Interviewer: The binder covers a patch of strands and loops, with many acidic side chains and some exposed nonpolar ones, on a ZU5 domain-containing protein from Myxococcales.

The target sequence is: MHAARTALAALVLAATAATGCDLAADRIGPEGGVVISDDGRMALEIPAGALDEAVEITIEVTEGPEGAMAPLYVIEPMGLTFTRPTALVFDYDDEALGGHEPGSLQMVAHRELDWAYLADKKVDAEDQTLTASLMALSPVTVIVED

The starting design, a 73-residue minibinder, is: DEEDELMRFMRRLFKRLRERIMEEAYEFLEEEFGDELDEEEIEEIMDEVRKIVKQIMQEFYKLFIEWRRERRQ

Predicted structure:
């Protein structure tokens, strides 16, 4: 217990020291990277080569639409396109399931006038993750669809 | 494949780390300042901690991706 707390504190201090000059970790360039939402539940995994230049990408948490099983994740800058697919990985929990099977979860992106299913859906029940592919930044959320 | 497996492992590790850091930070605030701060004040501080932890996790991923790329070259 004390050893674990000490190890976690030391890890945070070491990581903070290593990242102190690089707190703009939201800037993603041609090398790729991962952007995480403010609530820690949504991650955008950007492979190397998906972007031509460095861009600051953020995932803001806003109120989800009625019936959604997750917040609305507003991913900026809206409309940014990738030359290779990116992956969104969402940590669902029992609340997000709402009593439904994990396989009924769908990640949807808001396009101009309507919602579209994101491609390449994967559900990992052991890790409780929902993954889907994204080619262009847009607001996203999670719904149940049987 | 093996790359997807390694990334899956790192997601699990980072999720556990984030959860432990958030839990430990909350417990520390309650222990040290619970008599002085109300729940709203604690949550405001925890929101800032959450942002810091998010930045740390993003940097861990950046370092991991860089390390993996170097080994493949």
């Amino acid at each position: 217990m004390h050893a674990a707390r000490t190890a976690l504190a030391a890890l945070v201090l070491a990581a903070t020291a290593a990242t102190g000059c690089d707190l703009a970790a939201d800037r993603i360039g041609p090398e790729g990277g991962v952007v995480i939402s403010d609530d820690g539940r949504m991650a955008l995994e950007i492979p190397a080569g998906a972007l031509d230049e460095a861009v600051e990408i953020t995932i803001e948490v806003t109120e989800g639409p009625e019936g959604a099983m997750a917040p609305l994740y507003v991913i900026e800058p809206m409309g940014l396109t990738f030359t290779r697919p990116t992956a969104l990985v969402f940590d669902y929990d029992d609340e997000a399931l709402g009593g439904h099977e994990p396989g009924s979860l769908q990640m949807v992106a808001h396009r101009e006038l309507d919602w579209a299913y994101l491609a390449d859906k994967k559900v990992d029940a052991e890790d409780q993750t929902l993954t889907a592919s994204l080619m262009a930044l847009s607001p996203v959320t999670v719904i149940v669809e049987d | 494949d093996e790359e997807d497996e390694l990334m899956r492992f790192m997601r699990r590790l980072f999720k556990r780390l984030r959860e432990r850091i958030m839990e430990e930070a909350y417990e520390f605030l309650e222990e040290e300042f619970g008599d002085e701060l109300d729940e709203e004040e604690i949550e405001e501080i925890m929101d800032e901690v959450r942002k810091i932890v998010k930045q740390i996790m993003q940097e861990f991923y950046k370092l991991f991706i860089e390390w993996r790329r170097e080994r493949r070259q």

How do they meet?

Designer: Every structure and outcome here is a computed prediction, with no binding measurements behind it. On the binder's first helix, Arg8, Arg11 and Arg12 form salt bridges with target acids, including Glu45 and Asp127. Its second helix lies across the target's Val34, Val35 and Ile36 and reaches the loop holding Asp38.

Interviewer: The starting design is the current lead. What happens when the first round edits its Arg12 to Asn and Phe60 to Trp?

Designer: The result is far inferior by the score, with no reliable placement on the target. Binder Arg12 had paired with target Asp127, while Phe60, on the second helix, had no stable partner. Short, neutral asparagine cannot keep that salt bridge, a plausible cause, although the tryptophan may contribute.

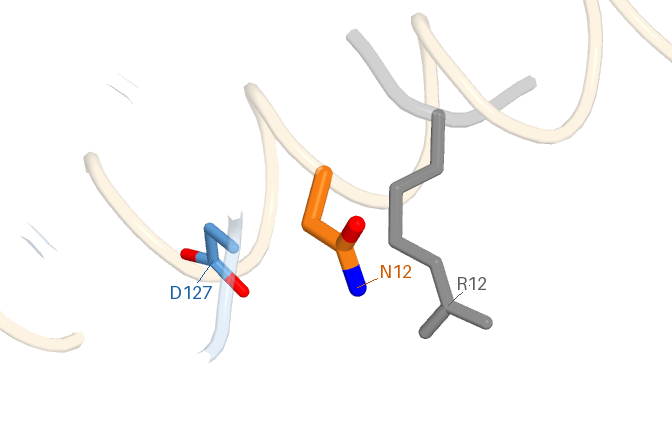
Binder Arg12 to Asn beside target Asp127, with the old side chain gray, the new one orange and the target residue blue. In every panel, a dashed line is a polar contact in that particular model; the text goes by what most predictions agree on, which may be fewer bonds.

Interviewer: What about Glu31 to Gln with Gln58 to Arg?

Designer: Far inferior again, and the complex becomes uncertain. The binder's Glu31, on the first helix, only grazed the target. Its Gln58, on the second, hydrogen-bonded to target Asp26 and the Ile36 backbone. Arginine may be too long to reproduce that fit.

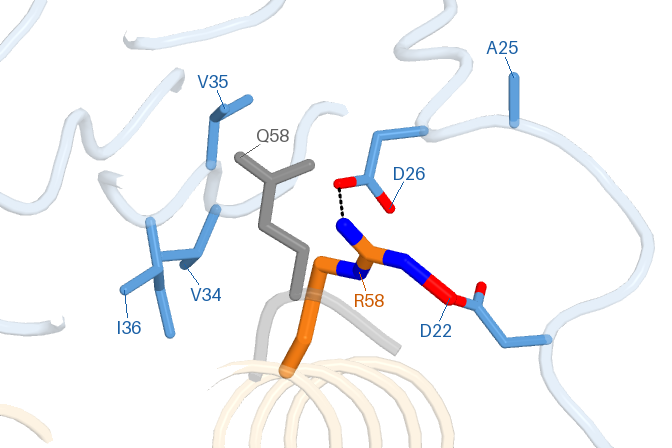
Binder Gln58 to Arg among target residues including Asp26, Val35 and Ile36.

Interviewer: And Arg8 to Tyr, Glu24 to Tyr and Glu27 to Pro, all in the first helix?

Designer: By the score, that is far inferior. Binder Arg8 had bridged to target Asp124, Glu126 and Asp127, whereas the edited glutamates made little or no contact. No dependable arrangement remains. Tyrosine removes the arginine's charge and proline tends to break helices, so either could be responsible.

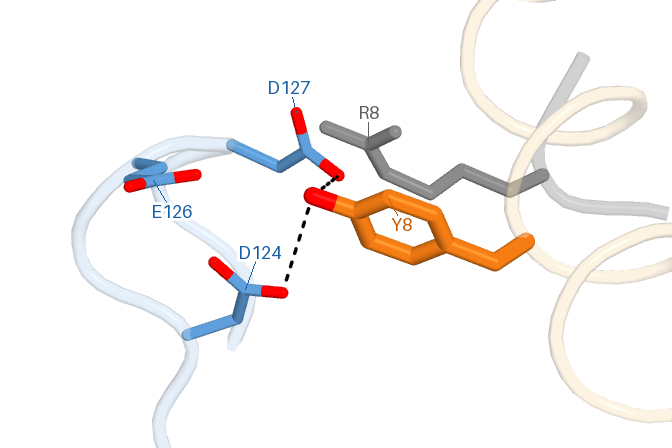
Binder Arg8 to Tyr with target Asp124, Glu126 and Asp127.

Interviewer: How do Asp1 to Ser, Phe14 to Asn and Ala25 to Val fare?

Designer: This design is superior by the score and becomes the current lead. On the binder's first helix, Asn14 brushes target Ile36 and Gly40, where phenylalanine had no lasting contact. Ser1 and Val25 stay out of the interface. Binder Lys51 and Lys54 gain packing against target Asp38, and Lys54 hydrogen-bonds to the target's Ile36 backbone. A smaller, polar residue at position 14 may let the helices settle better, but no edit is isolated.

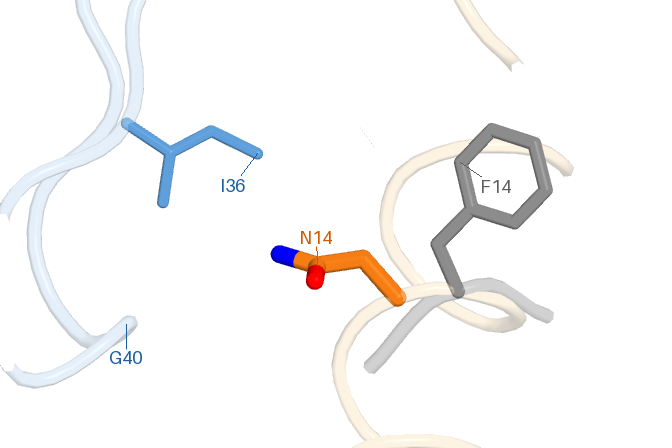
Binder Phe14 to Asn near target Ile36 and Gly40, with the old binder overlaid on the new pose.

Interviewer: Next come Met7 to Phe, Leu37 to Phe and Lys54 to Thr.

Designer: Together they are inferior. Binder Met7 rested on target Glu45, and the larger phenylalanine also reaches Val34, Ile46 and Pro47. Phe37, in a binder loop, newly touches target Arg5. However, binder Thr54 trades lysine's salt bridge with target Asp38 for a hydrogen bond to its backbone. The added packing may not repay the lost charge pair.

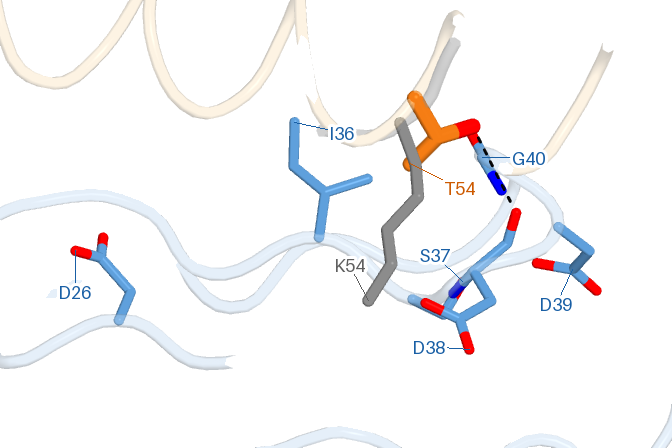
Binder Lys54 to Thr beside target Asp26 and the stretch from Ile36 to Gly40.

Interviewer: What of Arg11 to Leu, Lys15 to Arg and Gln55 to Glu?

Designer: That round is far inferior, and the binder cannot be placed reliably. Its Arg11 had paired with target Glu45 and lain against Val89. Its Lys15 made only glancing contacts, and its Gln55 touched target Leu23. Losing a salt bridge while adding an acid near an acidic surface could explain it.

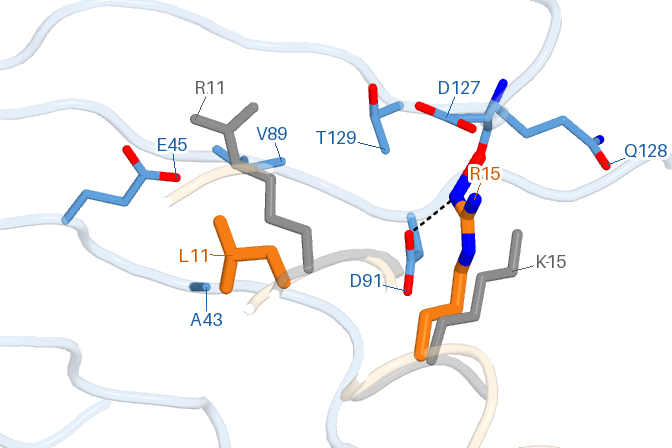
Binder Lys15 to Arg and Arg11 to Leu, with target residues including Glu45, Val89 and Asp91.

Interviewer: Suppose the edits are Arg11 to Asp and Phe33 to Ile.

Designer: The pair is inferior by the score. Binder Asp11 puts a negative charge near target Glu45, probably turning attraction into repulsion, and Ile33 loses phenylalanine's contacts with alanines near the target's N-terminus. The binder shifts, its Arg8 giving up salt bridges with target Asp124 and Asp127 to pair with Glu45.

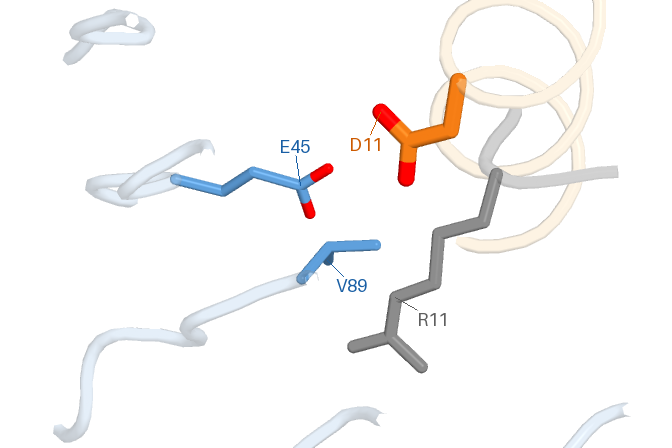
Binder Arg11 to Asp with target Glu45 and Val89.

Interviewer: And Met7 to Asp, Arg12 to Lys and Arg18 to Lys?

Designer: Far inferior, with no trustworthy complex. On the binder's first helix, Arg12 had paired with target Asp127, and Arg18 with target Asp91 while hydrogen-bonding to the Gly40 backbone. Lysine keeps the charge but lacks arginine's broad hydrogen-bonding tip. Binder Asp7 might also repel target Glu45.

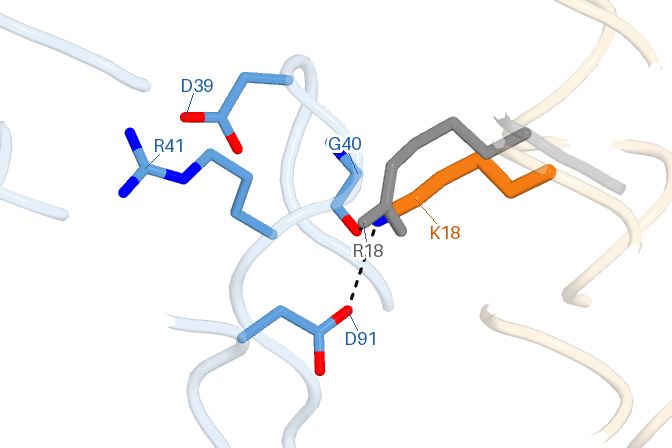
Binder Arg18 to Lys near target Asp39, Gly40, Arg41 and Asp91.

Interviewer: How about Met7 to His with Arg12 to His?

Designer: It is inferior to the current lead. Binder His7 still rests on target Glu45, while His12 meets target Asp127 through a hydrogen bond instead of a salt bridge. The binder moves, and its Tyr61 loses target Ile36. Histidine, being mostly neutral, may suit these acidic surroundings less than arginine.

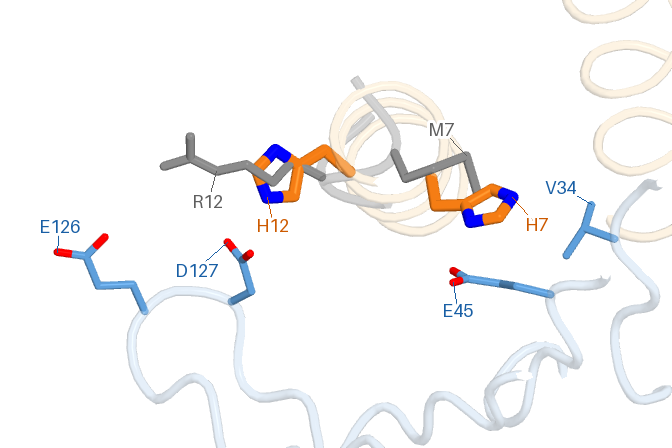
Binder Arg12 to His and Met7 to His with target Val34, Glu45, Glu126 and Asp127.

Interviewer: On the second helix, what do Gln58 to Val and Ile65 to Ser do?

Designer: They give a far inferior design by the score. Binder Val58 still touches target Ile36, but its side chain cannot make glutamine's hydrogen bonds to that backbone or to Asp26. The smaller Ser65 loses target Gly33, and binder Lys54 and Tyr61 shed some packing. Nonpolar contact alone may be insufficient at position 58.

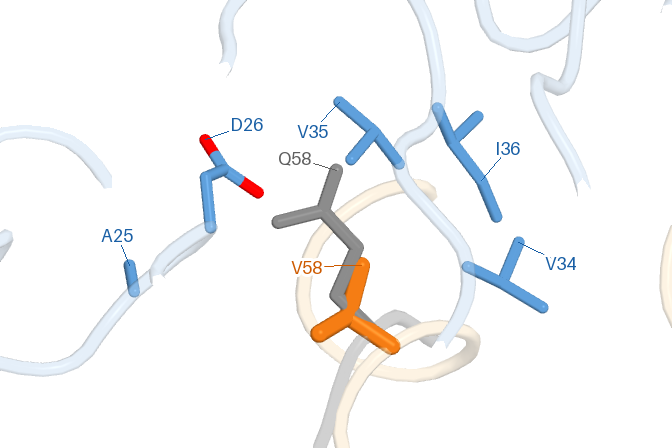
Binder Gln58 to Val with target residues including Asp26, Val35 and Ile36.

Interviewer: Then Arg20 to Ala and Gln55 to Asn?

Designer: Superior by the score, so both are carried forward. Binder position 20, on the first helix, has no stable target contact either way. The shorter Asn55 touches target Thr19 in place of Leu23, and binder Lys54 loses its hydrogen bond to target Ile36. These contacts don't explain the gain.

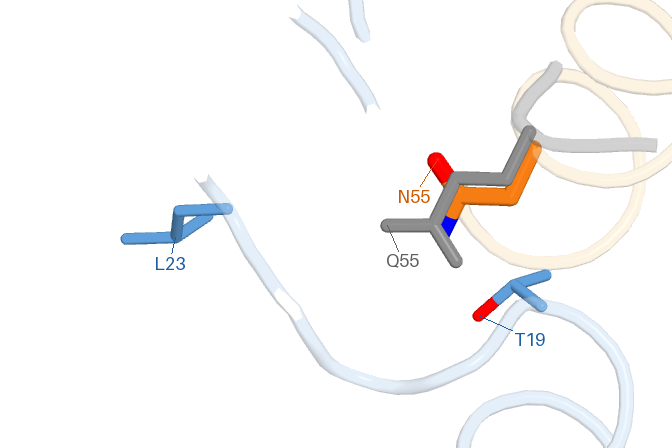
Binder Gln55 to Asn with target Thr19 and Leu23.

Interviewer: What follows from Glu19 to Val, Phe33 to Tyr and Tyr61 to Phe?

Designer: That combination is superior and takes over as the current lead. Binder Phe61 keeps tyrosine's packing on target Val34 and Ile36, nonpolar partners that presumably have little use for a hydroxyl. Binder Gln58 gains contact with target Val35, while Ile65 loses target Gly33. On the first helix, Val19 remains out of contact and Tyr33 leaves target Ala3 and Ala4. The credit belongs to the set.

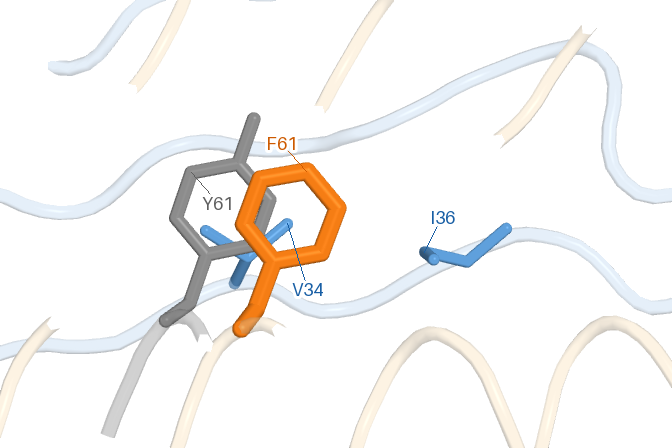
Binder Tyr61 to Phe beside target Val34 and Ile36.

Interviewer: Now take Met7 to Arg, Asp35 to Glu and Glu59 to Gly.

Designer: By the score, they are inferior. Despite its opposite charge, binder Arg7 only skims target Glu45, where methionine had packed. Binder positions 35 and 59 offered little or no contact to begin with, and binder Glu66 now approaches target Glu31. Looser packing and that meeting of like charges may both count.

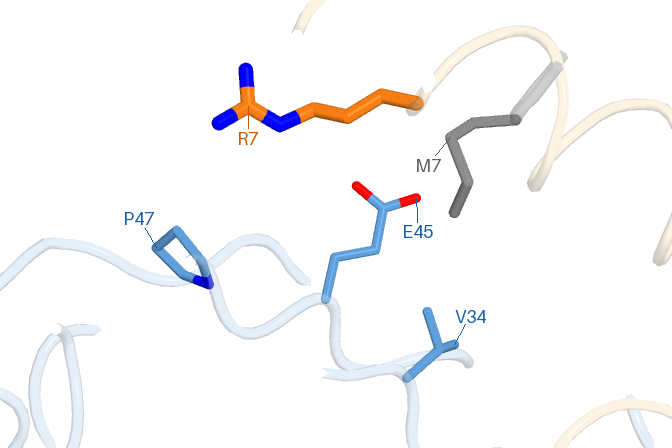
Binder Met7 to Arg with target Val34, Glu45 and Pro47.

Interviewer: What if Glu59 to Gly comes with Ile52 to Ala and Val53 to Leu?

Designer: The design is about level by the score, so the current lead stays. On the binder's second helix, Ala52 newly grazes target Val12 and Thr16, position 53 still has no partner, and Gly59 brushes target Ala25 as glutamate did. These positions seem tolerant, suggesting the glycine alone did not cause the previous setback.

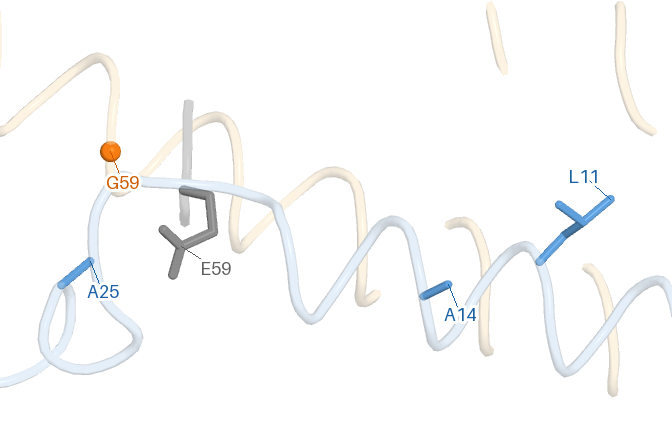
Binder Glu59 to Gly with target Leu11, Ala14 and Ala25.

Interviewer: And Met10 to Leu with Leu17 to Thr?

Designer: That pair is inferior. Neither first-helix position holds a target contact before or after, and binder Lys54 even gains a salt bridge with target Asp26, so the contacts leave the drop unexplained. Threonine's weaker preference for helices is one possibility.

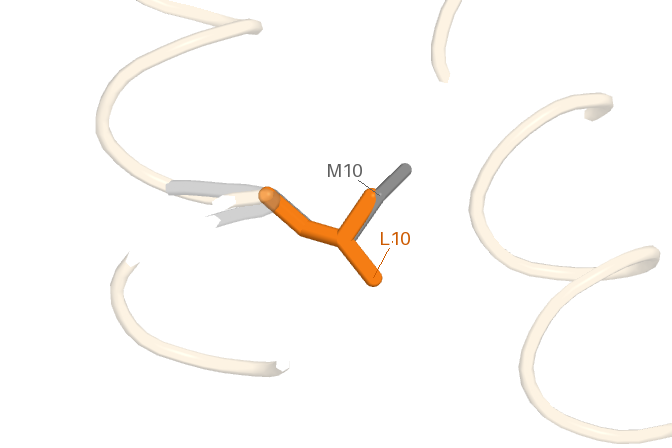
Binder Met10 to Leu, with the old binder overlaid on the new pose and no target residue near enough to draw.

Interviewer: Where do Arg18 to Ser and Arg69 to Gln land?

Designer: They are far inferior by the score. Binder Ser18 loses arginine's salt bridge with target Asp91, its hydrogen bond to the Gly40 backbone and its packing on Gly40 and Arg41. The binder shifts, and its Arg8, Asn14 and Lys15 lose polar contacts. Gln69, on the second helix, still touches target Glu31, so position 18 is the likelier cause.

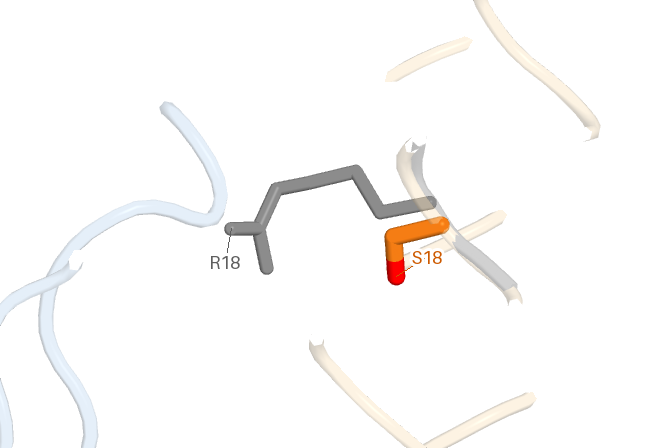
Binder Arg18 to Ser, with the old binder superposed on the new pose and no target residue within drawing range.

Interviewer: What about Arg8 to Phe, Arg11 to Tyr and Arg69 to Met?

Designer: Also far inferior. Binder Phe8 loses the salt bridges to target Asp124 and Asp127. Tyr11 lies against target Val89 and Thr129 but gives up the bridge to Glu45, and Met69 hardly reaches target Glu31. The binder repositions, and its Lys15 pairs with target Asp91, yet aromatic rings appear to be poor substitutes for these charges.

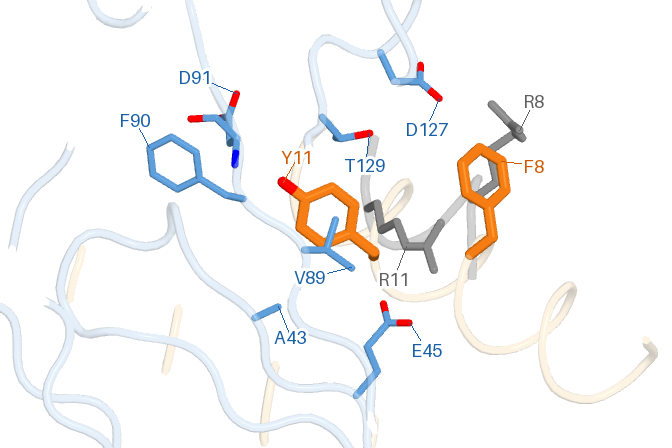
Binder Arg11 to Tyr and Arg8 to Phe, with target residues including Glu45, Val89, Asp127 and Thr129.

Interviewer: And Arg11 to Lys with Lys15 to Asn?

Designer: This round is far inferior by the score and yields no dependable placement. In the current lead, binder Arg11 pairs with target Glu45, while Lys15 rests on target Asp91 and hydrogen-bonds to Gln128 and the backbones of Tyr92 and Asp127. Asparagine probably cannot reach that far, and lysine may not reproduce arginine's geometry.

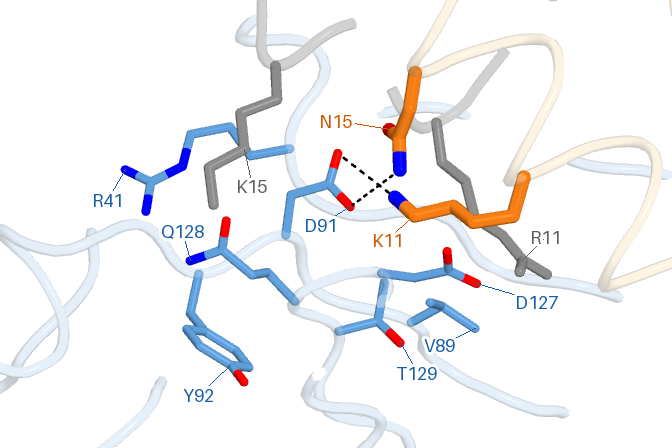
Binder Arg11 to Lys and Lys15 to Asn, with target residues including Val89, Asp91, Tyr92, Asp127 and Gln128.

Interviewer: Which design is best overall?

Designer: The one from round twelve, far superior to the start by the score, with a confidently predicted interface. It carries Asp1 to Ser, Phe14 to Asn, Glu19 to Val, Arg20 to Ala, Ala25 to Val, Phe33 to Tyr, Gln55 to Asn and Tyr61 to Phe.

Its sequence is: SEEDELMRFMRRLNKRLRVAIMEEVYEFLEEEYGDELDEEEIEEIMDEVRKIVKNIMQEFFKLFIEWRRERRQ

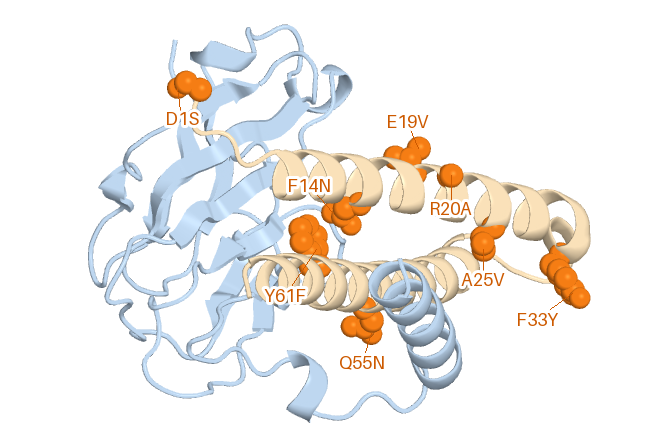
The whole final complex, with the target pale blue, the binder pale orange and side chains that differ from the start as orange spheres.

Interviewer: So what does this target want from a binder?

Designer: The edits came in groups, so each position's role is an inference. On the first helix, the predictions favor long, positive side chains: Arg8 and Arg12 toward target Asp127, Arg11 toward target Glu45, and Lys15 and Arg18 around target Asp91. Alongside them, they favor methionine at position 7 for packing and a small, polar Asn14, which ends up hydrogen-bonded to the target's Gly40 backbone.

On the second helix, they favor Lys54 pairing with target Asp38, the Gln58 amide bonding to target Asp26 and the Ile36 backbone, and an aromatic ring at position 61 over target Val34 and Ile36.

They argue against acids facing the target's acids, against replacing Gln58, and against exchanging the first helix's interface arginines for short or aromatic residues. Even swaps between arginine and lysine appear only in far inferior designs, while every superior round leaves those charged anchors in place.